The target was the CRISPR-associated endoribonuclease Cas2 from Campylobacter.

Target sequence: MRYLICYDIENSKNRTKLFERLKDFGLLAVQKSVFYGELSRADKLAIKELLSKYCAKSDKAIIASVNLDFNDTLGYTKECFESKIYEII

Starting nanobody, numbered sequentially along the chain: QVQLVESGGGLVQAGDSLRLSCAASGRTSSIYVVAWFRQAPGKEREFVAAIGWSFGSTYYADSVRGRFTISKDNAKNTVNLRMNSLKSEDTAIYYCAAIGEEFRGGAERPSRYIYWGQGTQVTVSS

Folding the sequences together gives this model.
Amino acid sequence: MRYLICYDIENSKNRTKLFERLKDFGLLAVQKSVFYGELSRADKLAIKELLSKYCAKSDKAIIASVNLDFNDTLGYTKECFESKIYEII
Amino acid sequence: QVQLVESGGGLVQAGDSLRLSCAASGRTSSIYVVAWFRQAPGKEREFVAAIGWSFGSTYYADSVRGRFTISKDNAKNTVNLRMNSLKSEDTAIYYCAAIGEEFRGGAERPSRYIYWGQGTQVTVSS
């Protein structure tokens, strides 16, 4: 299933660590604090746990299932959303 | 830094129920996911069910969905697997496994898990 994962984290050290950890799941950083990609339901369990680890009390995050239409995007190519295979290997 | 101990295995008849427990100790706050795997004779370990440590979200393999229930007792740091309507093909060694911050996807893959219990035998006779 396809997801957007968005977060608003004040602490820059935690924000940087979360960014690298989300890349480890094979998710694509599509904006500074926005990741996109496919997750199994089992992997979604781990993503929520990961977000809670790096979000302080005042921080926020969203996991949203999406059907992304590339015609509704600006500044992206289809290639931007297709590099996922290289990260899995 | 995390220790897991399974219990509750045994010999039962087809159609029976059985409850497995996985007691976690050590740095349990570092756990992200606990999963049950099983290994039948002559087969590789296969995924059974998983639970998120903090939020209790669950996921099941197709072969057990509707028959097995994974749950967590927060007071005891124990993950349970209640197995109903047992079949002979459920005969296996059942392993509890956990992973934390090392996790990078593949929650259904045994090779992704760092901490393992010793296993408990479940035998279902017809």

All structures and binding effects here were predicted from computer models, not measured.

The first design made the substitution G52E in the nanobody's CDR2, where Gly52 only grazed Leu45 and Glu49 of Cas2. Computed binding went down sharply, and the starting sequence remained the working design. The variant could not be placed reliably on the target, so its contacts were unknown. A likely cause was the new negative charge, set beside a hydrophobic leucine and another glutamate.

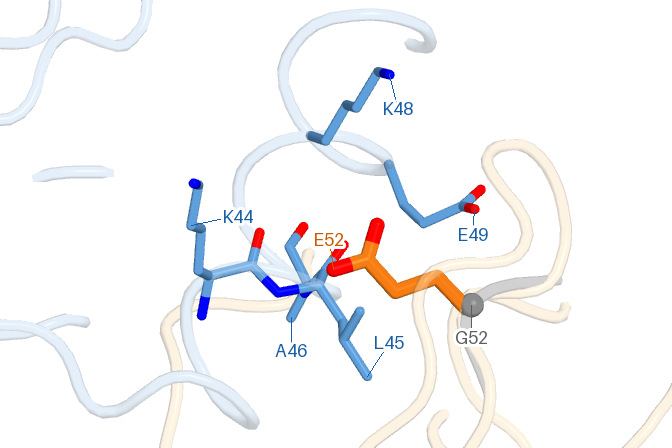
G52E laid onto the earlier design's pose, with the old residue gray, the new side chain orange and target Lys44, Leu45, Ala46, Lys48 and Glu49 blue. Throughout, dashed lines are the polar contacts of just the one model drawn; the text counts only contacts that most of the models share.

Y32W enlarged a CDR1 tyrosine that rested against target Glu49, Leu50 and Lys53. The substitution was predicted to diminish binding and was dropped. Of those partners, Trp32 held on to only Leu50, suggesting that the bulkier ring fitted this stretch of helix less well.

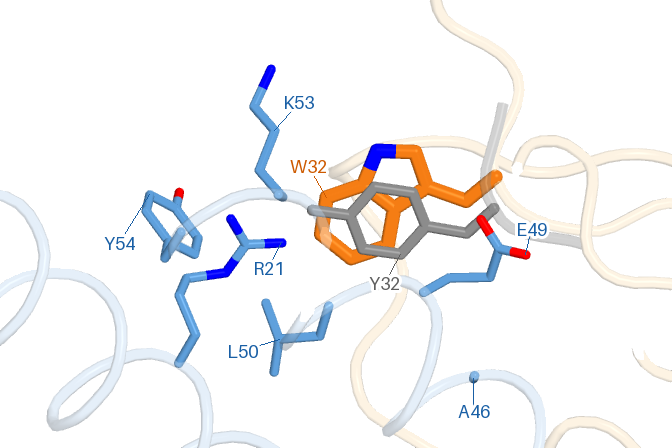
Y32W beside target Arg21, Ala46, Glu49, Leu50, Lys53 and Tyr54.

I31V shortened the neighboring CDR1 residue, Ile31, which made only glancing contact with target Glu49. Computed binding stayed about level, and isoleucine was retained. Val31 brushed the same glutamate, so the missing methyl group probably contributed little to the interface.

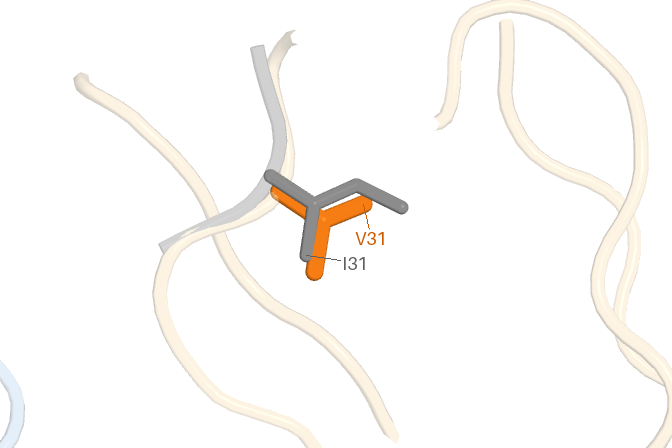
I31V, with no target residue near enough to be drawn.

In I51T/F55V/E102G, the residue most involved with Cas2 was Phe55 of CDR2, which lay against target Lys48, Glu49 and Ser52 and made a backbone hydrogen bond to Glu49. Binder Ile51 skimmed target Leu45, and Glu102 in CDR3 had no consistent partner. The predicted effect was neutral, and the set was not adopted. Val55 lost the packing on Ser52 but preserved the rest, while new hydrogen bonds joined binder Tyr32 and Ser57 to target Arg21 and Lys48, respectively. Gains and losses may have cancelled.

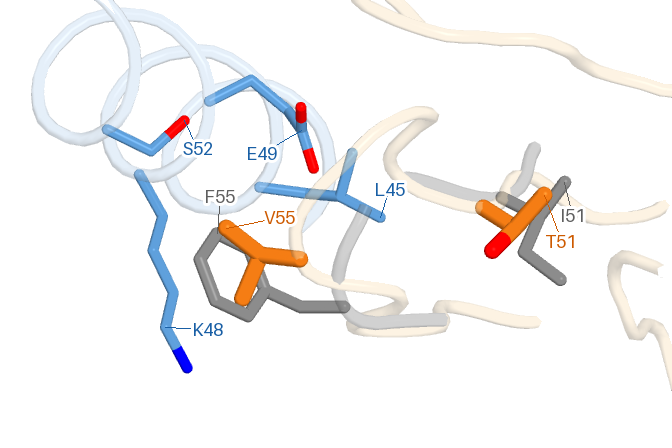
F55V and I51T with target Leu45, Lys48, Glu49 and Ser52.

A107L replaced a CDR3 alanine that touched target Ala42 and Asp43 and hydrogen-bonded through its backbone to Asp43. Computed binding went up, and this became the working design. Leu107 packed against target Ala42 and Leu45, and the longer side chain plausibly helped by covering that hydrophobic surface. Elsewhere, binder Ile31, Ser54 and Ser57 gained hydrogen bonds while Val33, Arg104 and Gly106 gave up contacts, so the benefit may not have been purely local.

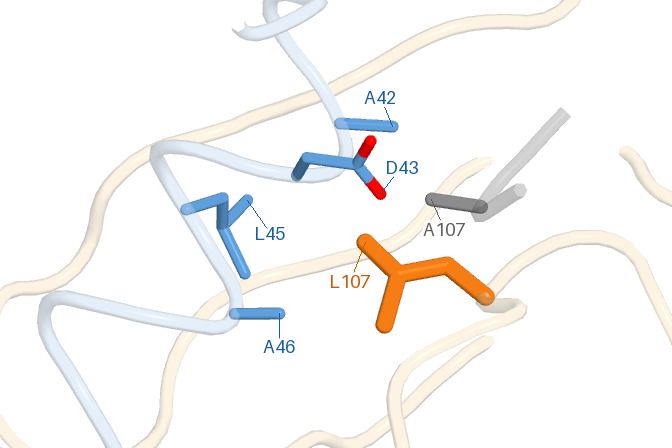
A107L among target Ala42, Asp43, Leu45 and Ala46.

S29T/Y32P/R109G altered Ser29, whose backbone hydrogen-bonded to target Lys53, and Tyr32, which lay across target Glu49, Leu50 and Lys53. Binder Arg109 made no lasting contact. The predicted effect was negative, and the working design stood. Thr29 lost hold of the target, Pro32 reached only Glu49, and the backbone bond from binder Ile31 to Lys53 disappeared. Proline may have both reduced the packing surface and reshaped CDR1, though its share was not isolated.

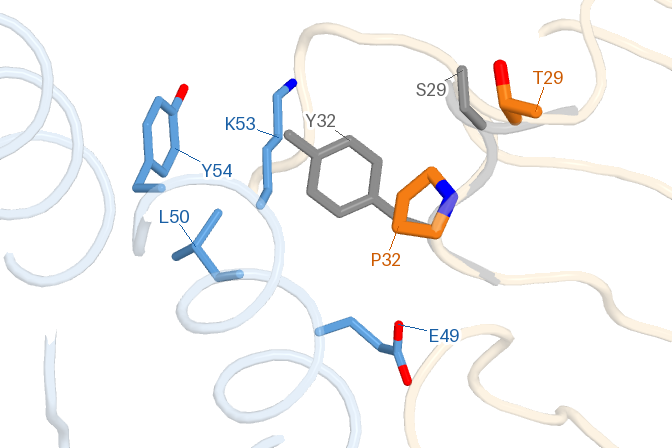
Y32P and S29T with target Glu49, Leu50, Lys53 and Tyr54.

G52Y/G105P replaced two glycines in marginal contact with Cas2: Gly52 near target Leu45 and Glu49, and CDR3 Gly105 near target Phe25. The pair was predicted to boost binding and joined A107L in the working design. Tyr52 packed against target Leu45, Ala46 and Glu49 and hydrogen-bonded to the backbone of Ala42, while Pro105 settled against target Asp24 and Phe25. Either could have helped by filling space without adding charge, and proline may also have stiffened its loop.

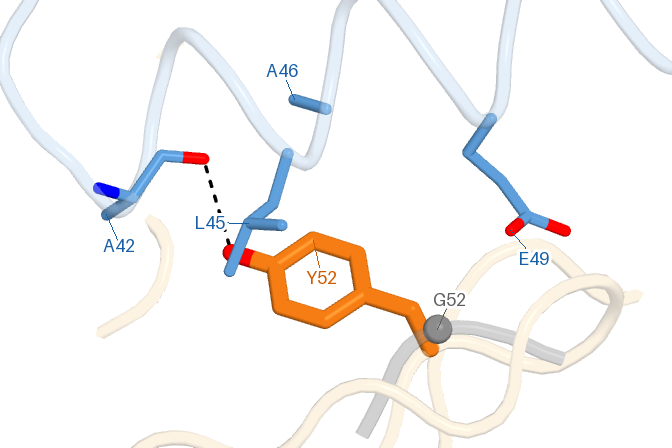
G52Y beside target Ala42, Leu45, Ala46 and Glu49.

S29G/Y32D returned to CDR1, where Ser29 still bonded through its backbone to target Lys53 and Tyr32 still covered target Glu49, Leu50 and Lys53. Computed binding went down steeply, and both substitutions were discarded. No dependable model of the complex emerged. Aspartate would have traded a broad ring for a negative charge near Glu49, and glycine might have loosened the loop.

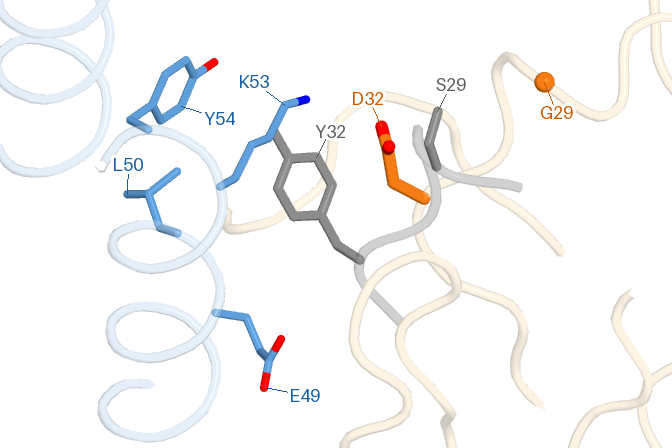
Y32D and S29G with target Glu49, Leu50, Lys53 and Tyr54.

Y32W/W53S/E102Q changed the same tyrosine along with two peripheral binder residues: Trp53, which grazed target Glu49 and Lys53, and Glu102, which grazed target Arg21. The predicted effect was strongly negative, so none was kept. Trp32 moved onto target Lys53 and Tyr54, and Ser53 hydrogen-bonded to Glu49 and Lys53, but binder Ser29 and Ile31 lost their backbone bonds to Lys53. The new hydrogen bonds, including others from CDR3, apparently could not make up for a disturbed CDR1.

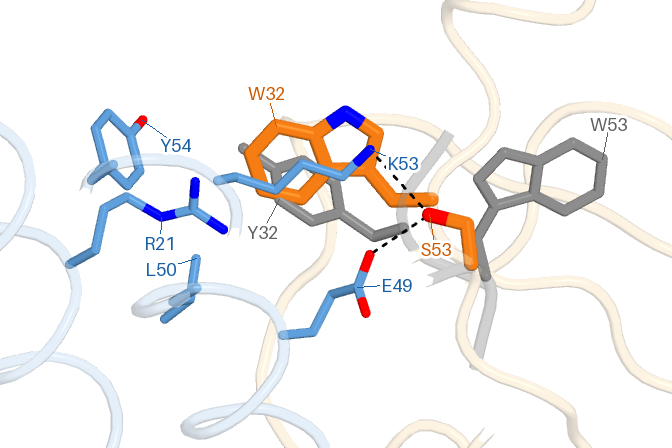
Y32W and W53S with target Arg21, Glu49, Leu50, Lys53 and Tyr54.

F55L exchanged the CDR2 ring lying on target Lys48, Glu49 and Ser52 for a branched aliphatic side chain. It was predicted to diminish binding greatly, and the working design kept Phe55. The variant had no trustworthy pose, leaving no contacts to explain the drop. Valine had been tolerated here in an earlier combination, so a simple need for an aromatic ring seemed unlikely.

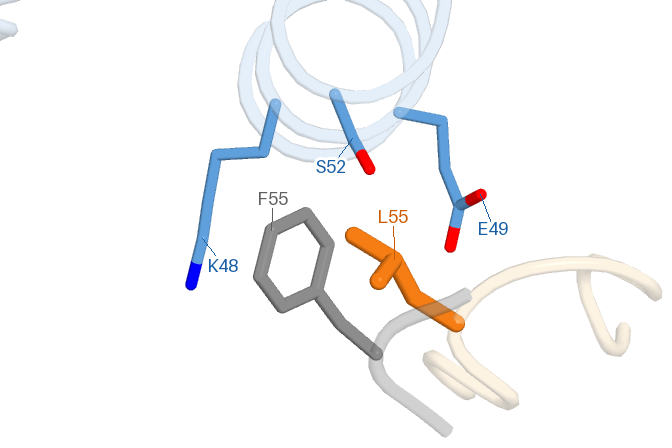
F55L beside target Lys48, Glu49 and Ser52.

Y32I/Y59K replaced two binder tyrosines: Tyr32, on target Glu49, Leu50 and Lys53, and CDR2 Tyr59, on target Ala42. Computed binding went far down, and the pair was set aside. The binding orientation was again uncertain. Lys59 may have been repelled by nearby target Arg41, but that could not be separated from the loss of either ring.

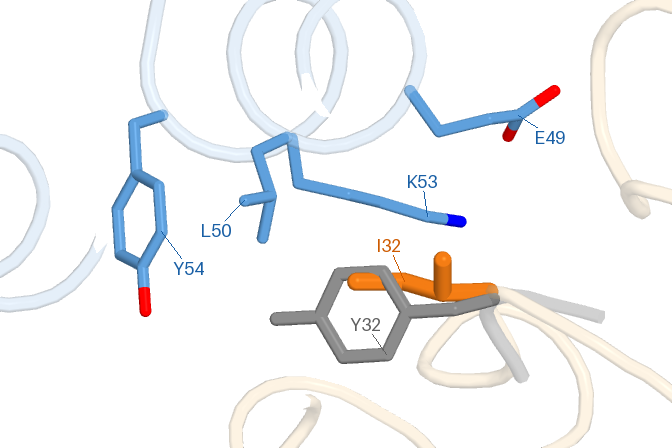
Y32I beside target Glu49, Leu50, Lys53 and Tyr54.

Y32F/S57D/T58K removed the hydroxyl from binder Tyr32 and put charges into CDR2, where Ser57 touched target Leu45 and the Thr58 backbone bonded to target Arg41. The combination was predicted to diminish binding and was not carried forward. All three positions preserved their contacts, and Asp57 even added a salt bridge to target Lys48, so the contacts did not explain the result. One possibility was the cost of stripping water from an aspartate next to Leu45.

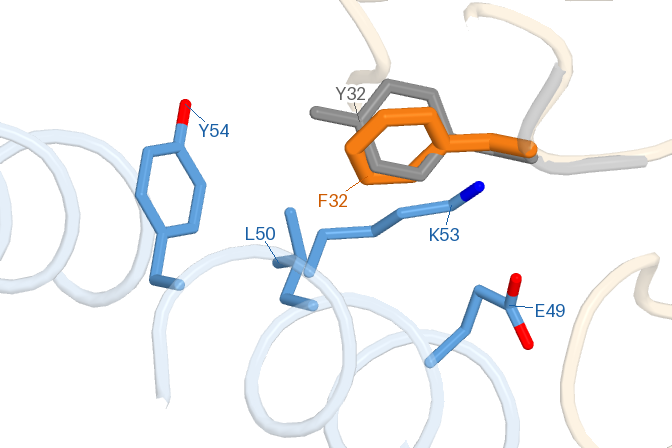
Y32F beside target Glu49, Leu50, Lys53 and Tyr54.

Y52A/F55L/Y59V made three aromatic CDR2 residues smaller. Tyr52 had contacted target Ala42, Leu45, Ala46 and Glu49, Phe55 had covered target Lys48, Glu49 and Ser52, and Tyr59 had leaned on Ala42. The predicted effect was positive, and all three substitutions entered the working design.

The nanobody shifted on Cas2. Ala52 sat against Leu45 and Glu49, Leu55 against Lys48 and Ser52 with a backbone bond to Glu49, and Val59 against target Arg41, Ala42 and Leu45. Binder Val33 gained packing on Leu45 and Ala46, although CDR1 lost its backbone bonds to target Lys53. The smaller side chains probably let CDR2 seat differently along the helix. Since F55L alone had been strongly unfavorable, its effect evidently depended on its neighbors.

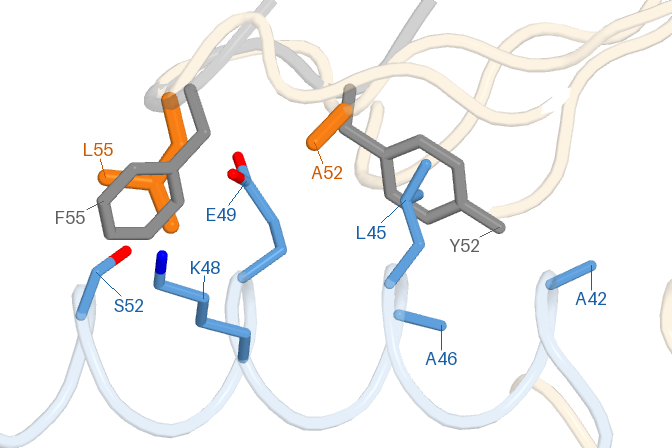
Y52A and F55L with target Ala42, Leu45, Ala46, Lys48, Glu49 and Ser52.

Y32I/S54N/E101Q involved every CDR. Tyr32 lay on target Glu49, Leu50 and Lys53, and Ser54 hydrogen-bonded to Glu49 and Lys53. Glu101 packed against target Arg21, Leu50 and Tyr54, bonding to Tyr54 and, through its backbone, to Arg21. Computed binding hardly moved, and the working design was unchanged. Ile32 matched the tyrosine's contacts and added target Ala46, Asn54 retained the bonds to Glu49, and Gln101 still touched Arg21 and bonded to Tyr54. In this setting, neither a ring at binder position 32 nor a charge at 101 appeared essential.

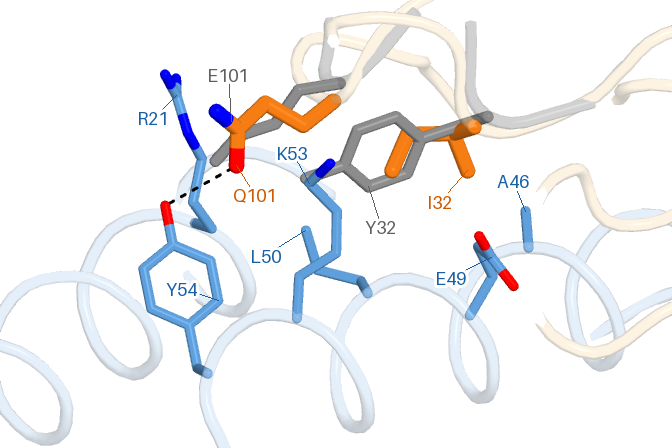
Y32I and E101Q with target Arg21, Ala46, Glu49, Leu50, Lys53 and Tyr54.

E101D kept the charge but took one methylene from the CDR3 side chain that extended to target Arg21, Leu50 and Tyr54. The predicted effect was large and negative, so Glu101 stayed. Asp101 had no stable contact with Cas2, the pose shifted, and binder Tyr32 came away from target Glu49, Leu50 and Lys53. Together with the tolerance of glutamine, this suggested that reach mattered more than charge here.

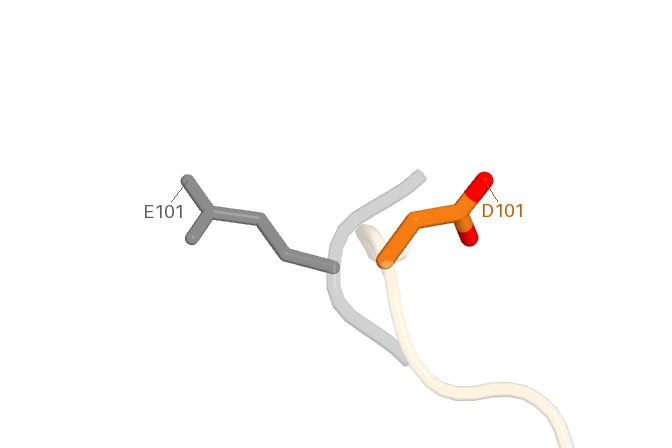
E101D with the old binder laid onto the new pose and no target residue near enough to be drawn.

A52G/E101G/F103R removed that same glutamate side chain and the Ala52 methyl that touched target Leu45 and Glu49. It also replaced CDR3 Phe103, which nestled among target Phe25, Ala46, Ile47 and Leu50 and made a backbone bond to Arg21. Computed binding went down heavily, and the design was rejected. No convincing pose was found. Arginine would be poorly suited to that hydrophobic patch, but the two glycines also gave up packing, so no single cause could be assigned.

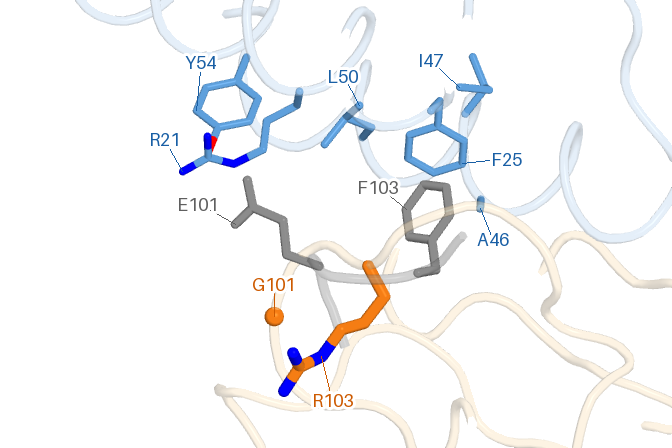
F103R and E101G with target Arg21, Phe25, Ala46, Ile47, Leu50 and Tyr54.

Y32G/I51V/L55M changed Tyr32, which covered target Glu49, Leu50 and Lys53, Ile51, which skimmed target Leu45, and Leu55, which rested on target Lys48 and Ser52. The set was predicted to diminish binding severely and was not adopted. Met55 preserved the leucine's contacts and added packing on Glu49, but Gly32 and Val51 had no persistent partners, and binder Val33 lost target Leu45 and Ala46. Removal of the Tyr32 side chain was the likeliest cause, though it was not tested alone.

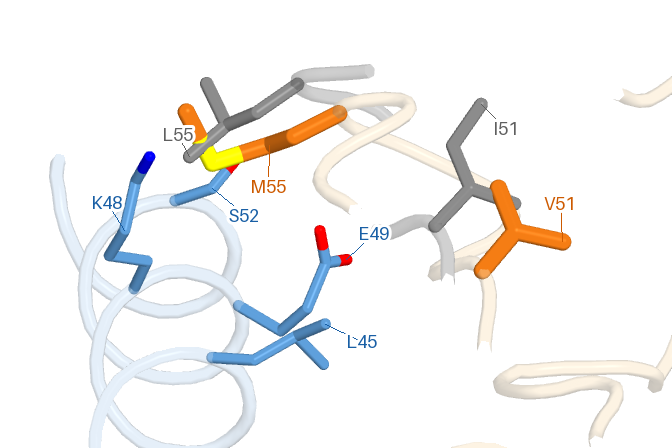
L55M and I51V with target Leu45, Lys48, Glu49 and Ser52.

The best design overall was the one produced by Y52A/F55L/Y59V, which differed from the starting nanobody by G52A/F55L/Y59V/G105P/A107L. Its predicted binding was far better than at the start, and its interface was modelled with confidence.

Final sequence: QVQLVESGGGLVQAGDSLRLSCAASGRTSSIYVVAWFRQAPGKEREFVAAIAWSLGSTVYADSVRGRFTISKDNAKNTVNLRMNSLKSEDTAIYYCAAIGEEFRPGLERPSRYIYWGQGTQVTVSS

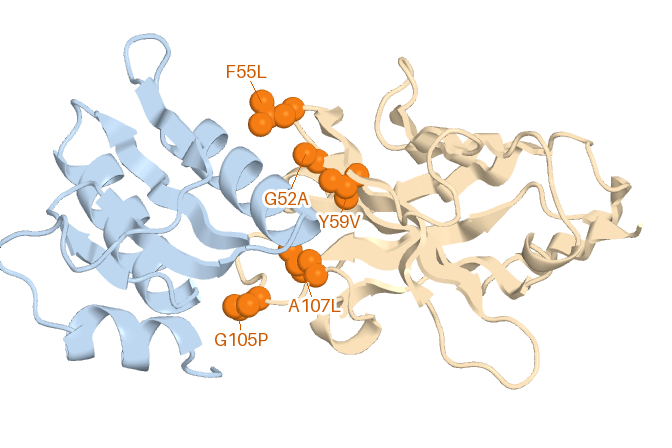
The whole final complex, with Cas2 pale blue, the nanobody pale orange and the side chains that differ from the start as orange spheres.

The predictions favored a binder that covered the Cas2 helix from Arg41 to Tyr54 and reached the adjoining Arg21 and Phe25. In CDR3, that meant hydrophobic Phe103 against target Phe25, Ala46, Ile47 and Leu50, Pro105 on Phe25, and Leu107 on target Ala42. Binder position 101 called for a polar side chain long enough to bond to target Tyr54. In CDR1, position 32 was best served by a substantial side chain spanning target Glu49, Leu50 and Lys53: tyrosine or, in one combination, isoleucine.

In CDR2, the favored set was aliphatic Ala52, Leu55 and Val59, introduced together, with Ser54 hydrogen-bonding to target Glu49 and Lys53. Polar contacts held the other end of the helix, where binder Tyr60, Asp62 and Glu108 engaged target Arg41, and the backbones of binder Gly106 and Leu107 bonded to target Asp43.

The predictions disfavored glutamate at binder position 52, tryptophan at 32, aspartate at 101, and leucine at 55 while the tyrosines at 52 and 59 remained. Glycine, proline or aspartate at 32, lysine at 59 and arginine at 103 also looked worth avoiding, although each was tried only alongside other substitutions.